# Fitting a helical minibinder to an ABM domain

A surface that mixes nonpolar side chains with charges of both signs poses a double problem: a binder must cover the greasy patches without stranding polar groups away from water. The target here, an ABM domain-containing protein, presents such a site to an 84-residue minibinder. All structures and binding effects below come from computation, not experiment.

Target sequence: MESARLDVLSGREEDFLAAFTEARPLIAVQPGFRSLELRRCLDEGRGSRFLLQVEWETLADHTEGFRRSAEYERWRTLLHPYYSPFPEVEHYGEPVLTA

Starting binder: DGKNYSVEELREIFFAIRRLARKGDPEDALKLLREIAKVAEEEAKKTDDEDERKEYKFYLKFFENLYEMVEEKREEREEAKKNQ

Co-folded model of the target and the binder:
Amino acid sequence: MESARLDVLSGREEDFLAAFTEARPLIAVQPGFRSLELRRCLDEGRGSRFLLQVEWETLADHTEGFRRSAEYERWRTLLHPYYSPFPEVEHYGEPVLTA
Amino acid sequence: DGKNYSVEELREIFFAIRRLARKGDPEDALKLLREIAKVAEEEAKKTDDEDERKEYKFYLKFFENLYEMVEEKREEREEAKKNQ
């Protein structure tokens, strides 16, 4: 699972969501793409922060496939200007515990 | 004096051009994209700061990519009108 905390420019959140919706087909057509969730932070004073979680069949589908594709360059163009700072991407395995 | 555009100013210009392409005349957006890409390239050459140069190069690429995307969408809209 790919996970990234997105810090969006204050005041640009709705424009960001519209841009994200426009960009969704770029990632959704990639080999190995399974699902994507974008969640908004509920904590007071942090409404410009989002959590992106993307499920890939393999890590390489993300790191070698999508990240090296022409669609990724368009994805960056649409979304990168909204971030301050640039997000760090982390990858997580299967759950180690569930409740 | 040849006053420079900051990275923040280029970012705001990027957002303004996107708005123009969506709600206004895409031809005007395409003209502005050609001009502002040249500005981003020149700003990248002027700076001695590696971090600043990298940011200007990012915006140069973003303006170039946005140009292609706006042109492509305009062509799709024209083709859709012919098919209606």
């Amino acid at each position: 699972m790919e996970s990234a905390r997105l810090d969006v420019l204050s005041g640009r959140e709705e424009d960001f969501l519209a841009a994200f919706t426009e960009a969704r087909p770029l990632i959704a057509v990639q080999p190995g793409f399974r699902s994507l969730e974008l969640r908004r932070c509920l904590d007071e004073g942090r409404g410009s922060r989002f959590l992106l979680q993307v499920e890939w069949e393999t890590l390489a589908d993300h790191t070698e496939g999508f990240r090296r594709s022409a669609e990724y360059e368009r994805w960056r163009t649409l979304l990168h200007p909204y971030y301050s700072p640039f997000p760090e991407v982390e990858h997580y395995g299967e759950p180690v515990l569930t409740a | 004096d040849g006053k420079n555009y900051s990275v923040e100013e280029l970012r705001e210009i990027f957002f303004a051009i996107r708005r123009l392409a969506r709600k206004g005349d895409p031809e005007d957006a395409l003209k502005l994209l050609r001009e502002i890409a040249k500005v981003a390239e020149e700003e990248a050459k002027k700076t001695d700061d590696e971090d600043e140069r990298k940011e200007y190069k990012f915006y140069l690429k973003f303006f170039e990519n946005l140009y292609e995307m706006v042109e492509e969408k305009r062509e799709e809209r024209e083709e859709a009108k012919k098919n209606q």

On binder helix 1, F14 and F15 meet the target around P81, while R18 pairs with target E22. Binder helix 3 lies along the target from R74 to F86. Each design introduces binder mutations into the current lead, the best design so far.

## The aromatic contacts and their charged border

The first design changes E to R at position 12 and F to W at position 14. It ranks better and becomes the current lead. Position 12 gives up its salt bridge with target R12. Where phenylalanine touched target T77 and P81, the larger tryptophan reaches L78, P81 and Y82. Binder R22 also gains a salt bridge with target D15, and binder Y59 meets P81. Broader nonpolar burial may explain the gain, although neither mutation is tested alone.

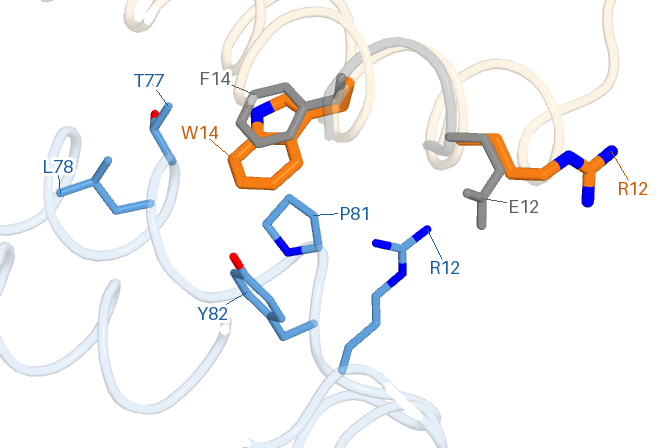
E to R at position 12 and F to W at 14, old side chains gray and new orange, with target R12, T77, L78, P81 and Y82 blue. Dashes in these pictures mark polar contacts in a single prediction; the description keeps to bonds found in a majority of the models.

Next come R to E at position 11, R to Y at 18, R to V at 19 and M to Q at 69. Computed binding drops sharply, and no reliable bound arrangement emerges. In the lead, binder R11 touches target L9 and hydrogen-bonds to the Y83 backbone, R18 pairs with target E22, and M69 rests on target R74 and L78. Disrupting any of these could contribute.

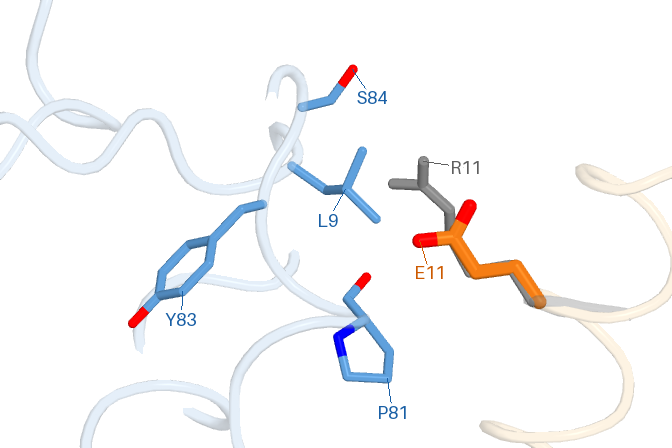
R to E at position 11, overlaid on the lead near target L9 and Y83.

With F to Y at position 15 and E to K at 68, the design ranks far worse and cannot be placed with confidence. Binder F15 nestles among target L9, R12, P81 and Y82, whereas E68 only grazes target R74. Burying tyrosine's hydroxyl without a partner is one plausible cost.

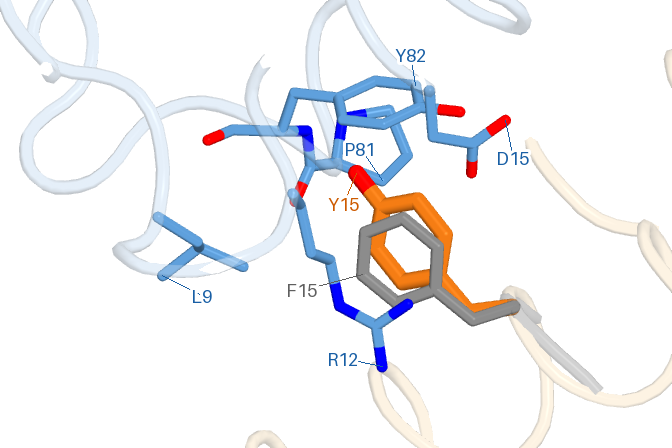
F to Y at position 15, overlaid on the lead among target L9, R12, P81 and Y82.

Changing R to I at position 11 and F to Y at 58 is predicted to be very damaging. The binding geometry becomes uncertain. Isoleucine's side chain cannot donate arginine's hydrogen bond to target Y83, and position 58 adds a hydroxyl to a ring that lay against target F86. Either could be responsible.

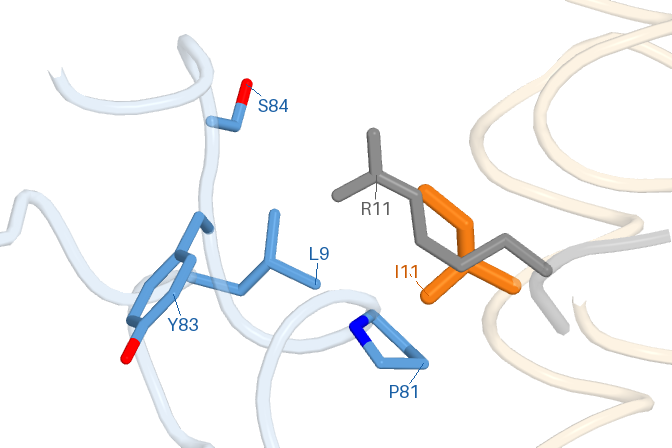
R to I at position 11, with target L9, P81, Y83 and S84.

## Helix 3 and the neighboring rings

When F to D at position 58 accompanies F to A at 62, the modelled interface deteriorates greatly. Position 58 trades packing on target F86 for a salt bridge with R76. Binder F62 covered target R76, T77, H80 and P81, but alanine reaches only T77. Binder R22 also loses target D15, and M69 loses target L78. An added ion pair apparently cannot replace so much packing.

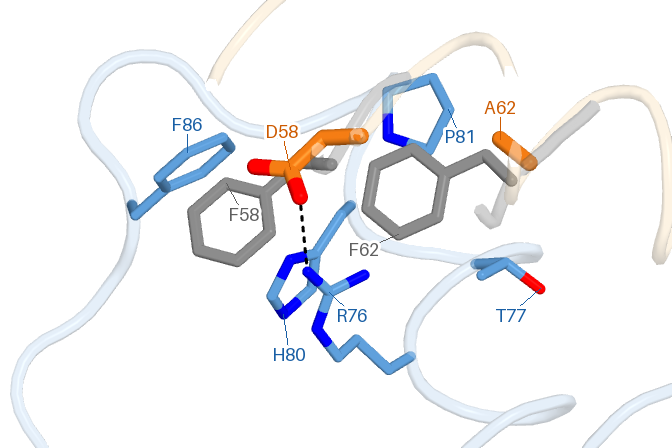
F to D at position 58 and F to A at 62, with target R76, T77, H80, P81 and F86.

The pair E to Y at position 55 and E to R at 72 is predicted to be tolerated, ranking about level with the lead, which is kept. Tyrosine packs against target F86, which glutamate hardly reached, and binder F62 now meets it too. Position 72, however, exchanges its salt bridge with target R74 for a like-charge approach. The effects may cancel.

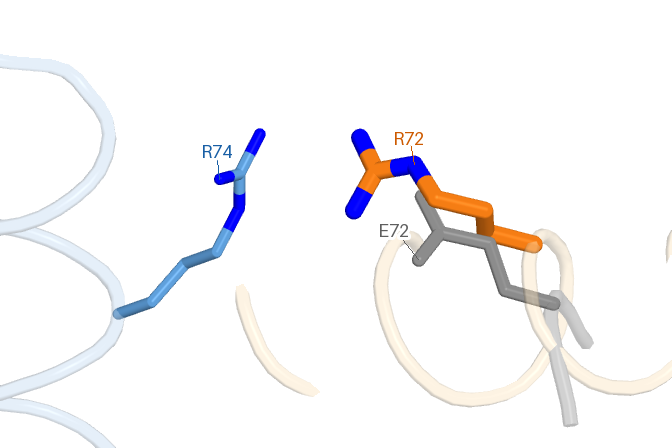
E to R at position 72, beside target R74.

Another design combines F to Y at position 15, R to Y at 19, Y to F at 59 and E to L at 68. It is predicted to bind far worse, with no dependable placement. Removing binder R19's positive charge from beside target R12 does not rescue the combination. Tyrosine 15 is again a suspect, though position 59's contact with target P81 may also matter.

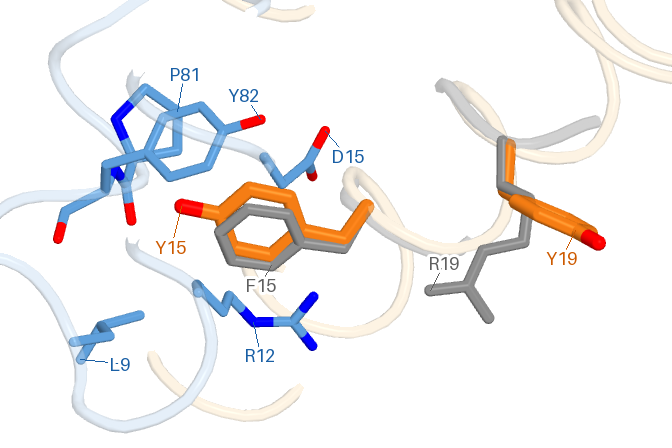
F to Y at position 15 and R to Y at 19, overlaid on the lead near target L9, R12 and D15.

After F to R at position 15, E to N at 55, F to I at 62 and L to I at 66, computed binding falls steeply. The model settles on no convincing complex. Binder F15 and F62 both bordered target P81, and charge at the largely nonpolar site of position 15 could be especially costly.

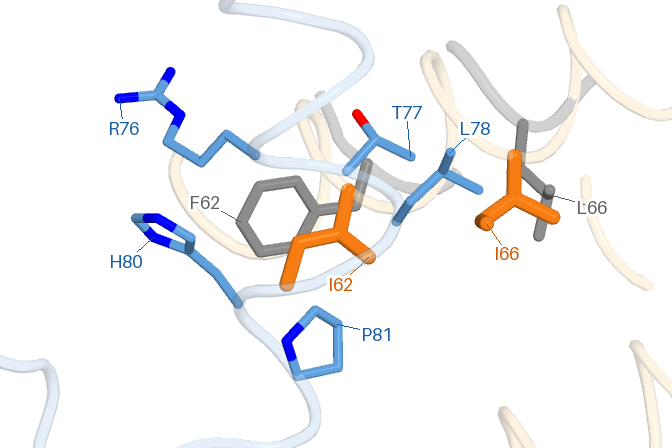
F to I at position 62 and L to I at 66, overlaid on the lead near target R76, T77 and H80.

The next design carries E to T at position 35, F to I at 62, N to T at 65 and M to I at 69. The modelled interface improves, and all four mutations enter the lead. Binder I62 keeps target R76 and T77 but releases H80 and P81. Binder T65 lacks asparagine's hydrogen bond to target T77, yet packs against it and R74. Binder I69 retains target R74 and L78, while position 35 makes no lasting contact.

Elsewhere, binder W14 gains a hydrogen bond to the target T77 backbone, F58 meets target H80 and L66 meets target T77, while Y59 draws back from target P81. The compact, branched side chains may collectively let the helices seat better.

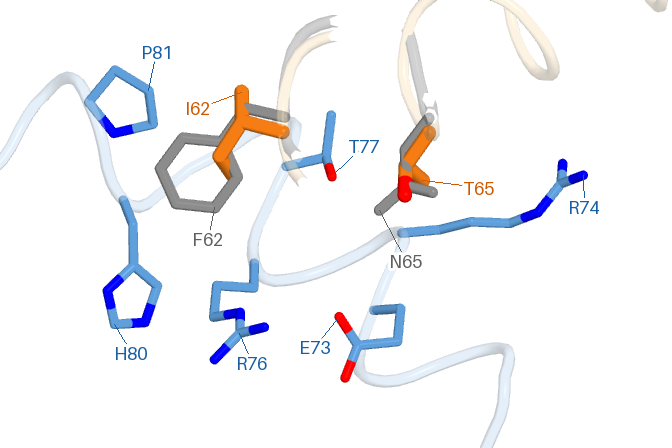
F to I at position 62 and N to T at 65, with target R74, R76, T77, H80 and P81.

## Around target T77 and Y82

On this lead, F to Y at position 15 with L to R at 66 ranks far worse, leaving the bound orientation unresolved. Besides adding the hydroxyl, the design puts a charge where leucine lay against target T77. Both groups are expensive to remove from water.

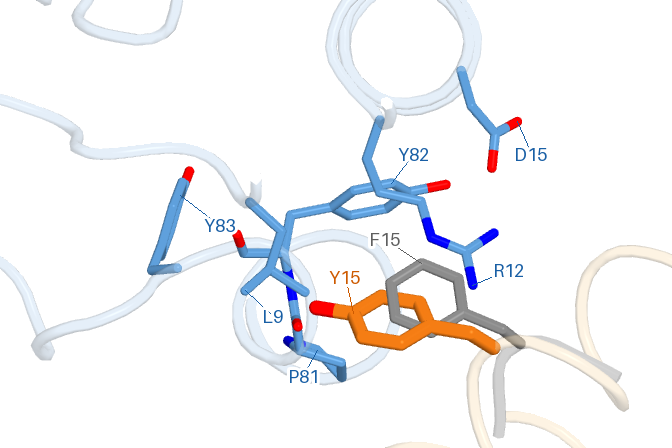
F to Y at position 15, overlaid on the lead near target L9, R12, Y82 and Y83.

Mutating W to L at position 14 and F to L at 58 sends computed binding far down, and no trustworthy complex results. Leucine is hydrophobic, but it cannot supply tryptophan's hydrogen bond to target T77. It also offers less surface than the rings that covered target L78, P81 and Y82 from position 14, and R76 and H80 from position 58.

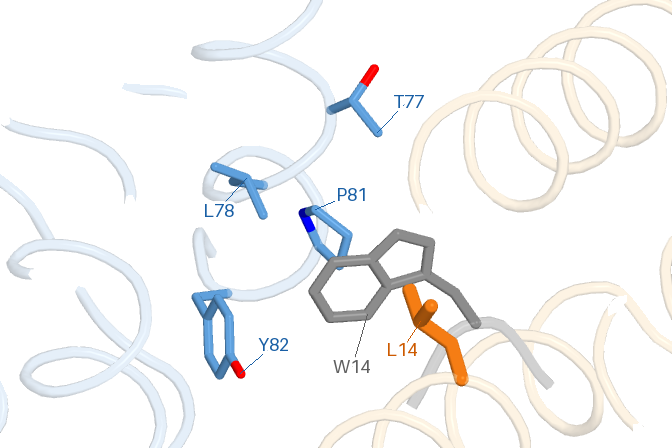
W to L at position 14, with target T77, L78, P81 and Y82.

## The salt bridges and the loop at target F86

A design with F to Y at position 15, R to S at 18, R to Y at 22 and K to Y at 73 is predicted to bind much worse. Its placement is uncertain. In the lead, binder R18, R22 and K73 all pair with target E22, and R22 also with D15. Neutralizing them plausibly hurts, but tyrosine 15 confounds that reading.

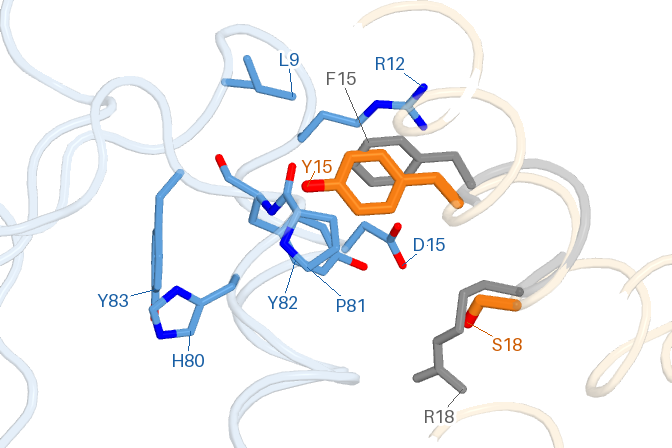
F to Y at position 15 and R to S at 18, overlaid on the lead near target R12, D15 and Y82.

Together, E to M at position 55 and E to D at 72 are predicted to be advantageous, and both are carried forward. Methionine reaches target F86, where glutamate had no stable contact, and the shorter aspartate keeps the salt bridge with target R74. Binder T65 adds target E73, and I69 adds target T77. Extra packing with preserved charge pairing may account for the gain.

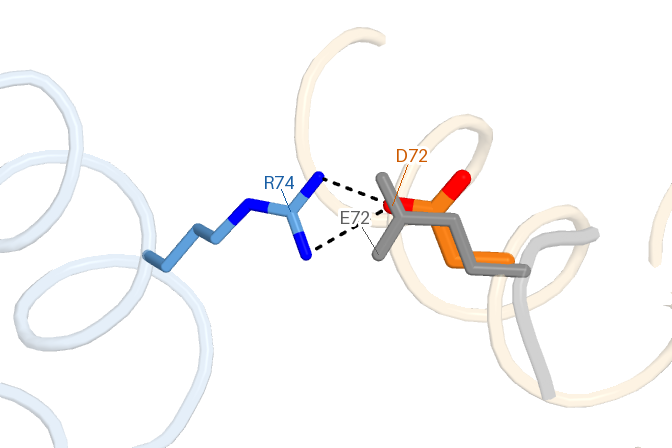
E to D at position 72, beside target R74.

With W to S at position 14, R to L at 18, F to R at 58 and E to Y at 68, the ranking falls far below the lead. No clear binding mode appears. The design removes the tryptophan ring and a partner for target E22, and introduces positive charge where phenylalanine touched target R76, so several causes are possible.

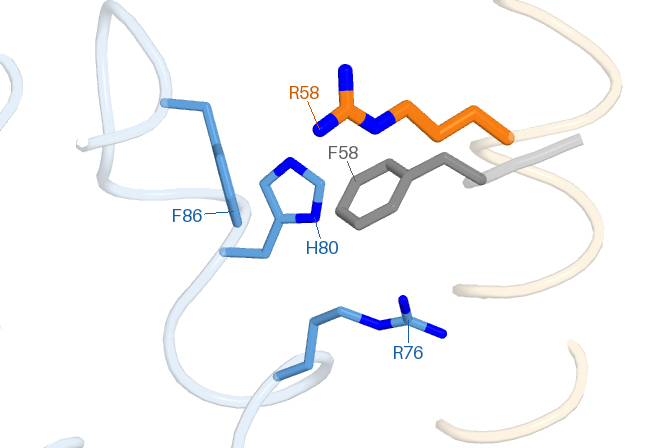
F to R at position 58, with target R76, H80 and F86.

## Around target L9 and P81

Pairing F to Y at position 15 with Y to E at 59 is predicted to be severely damaging, and the complex is poorly defined. Binder F15 contacts target L9, R12 and Y82 in the lead, while Y59 merely brushes target P81. Suspicion again falls on the hydroxyl at 15, although the new carboxylate could contribute.

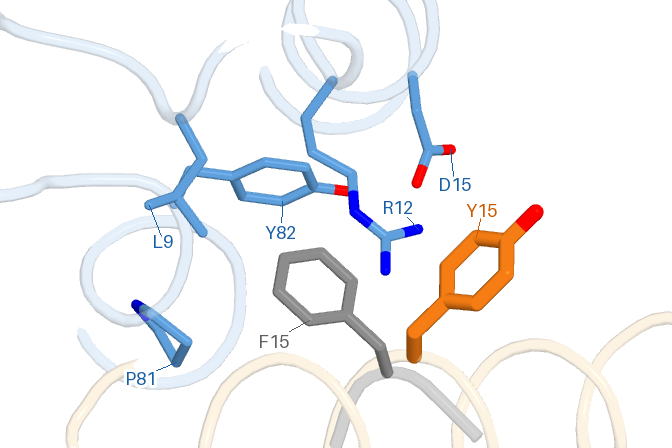
F to Y at position 15, overlaid on the lead beside target L9, R12 and Y82.

On changing R to K at position 11 and F to M at 58, the modelled interface deteriorates markedly. Lysine keeps the hydrogen bond to the target Y83 backbone but loses arginine's bond to the P81 backbone and its packing on L9. Methionine retains target H80 and F86, but both it and binder I62 lose target R76. Preserving charge and hydrophobicity appears insufficient when shape changes.

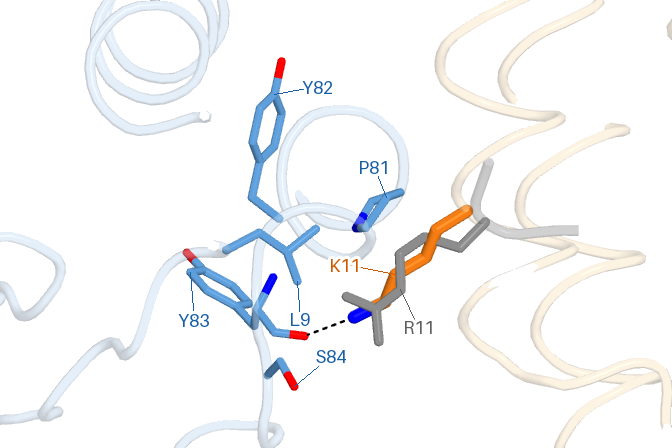
R to K at position 11, with target L9, P81, Y82 and Y83.

## The complete interface

The best design is the lead that acquired M55 and D72, also carrying R12, W14, T35, I62, T65 and I69. It ranks far better than the start, and its interface is predicted with confidence.

Final binder: DGKNYSVEELRRIWFAIRRLARKGDPEDALKLLRTIAKVAEEEAKKTDDEDERKMYKFYLKIFETLYEIVEDKREEREEAKKNQ

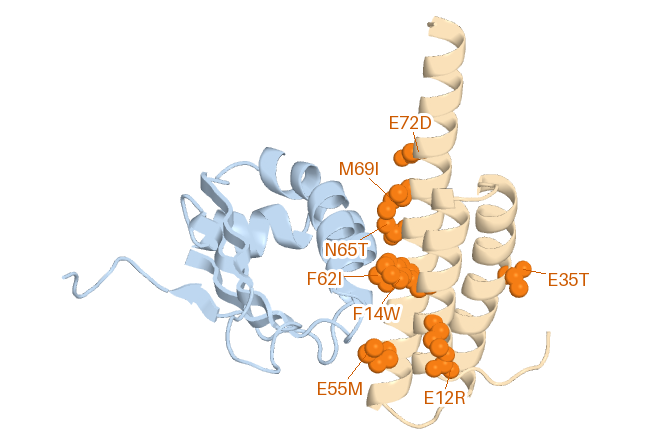
The final complex, with the target pale blue, the binder pale orange and side chains that differ from the start as orange spheres.

Because mutations always came in groups, preferences at single positions remain inferences. On binder helix 1, the predictions favor arginine at 11 for backbone hydrogen bonds, tryptophan at 14 against target L78, P81 and Y82, and phenylalanine at 15 beside target L9. On helix 3, they favor methionine at 55 and phenylalanine at 58 near target F86, with I62, T65, L66 and I69 fitted around target T77. At the border, positive binder residues 18, 22 and 73 complement target D15 and E22, and an acid at 72 pairs with target R74.

The predictions disfavor designs that put a hydroxyl or charge at position 15, shrink W14, replace R11 or F58, or strip away the positive border. What this target appears to want is closely fitted nonpolar packing, held in register by backbone hydrogen bonds and edged with complementary charges.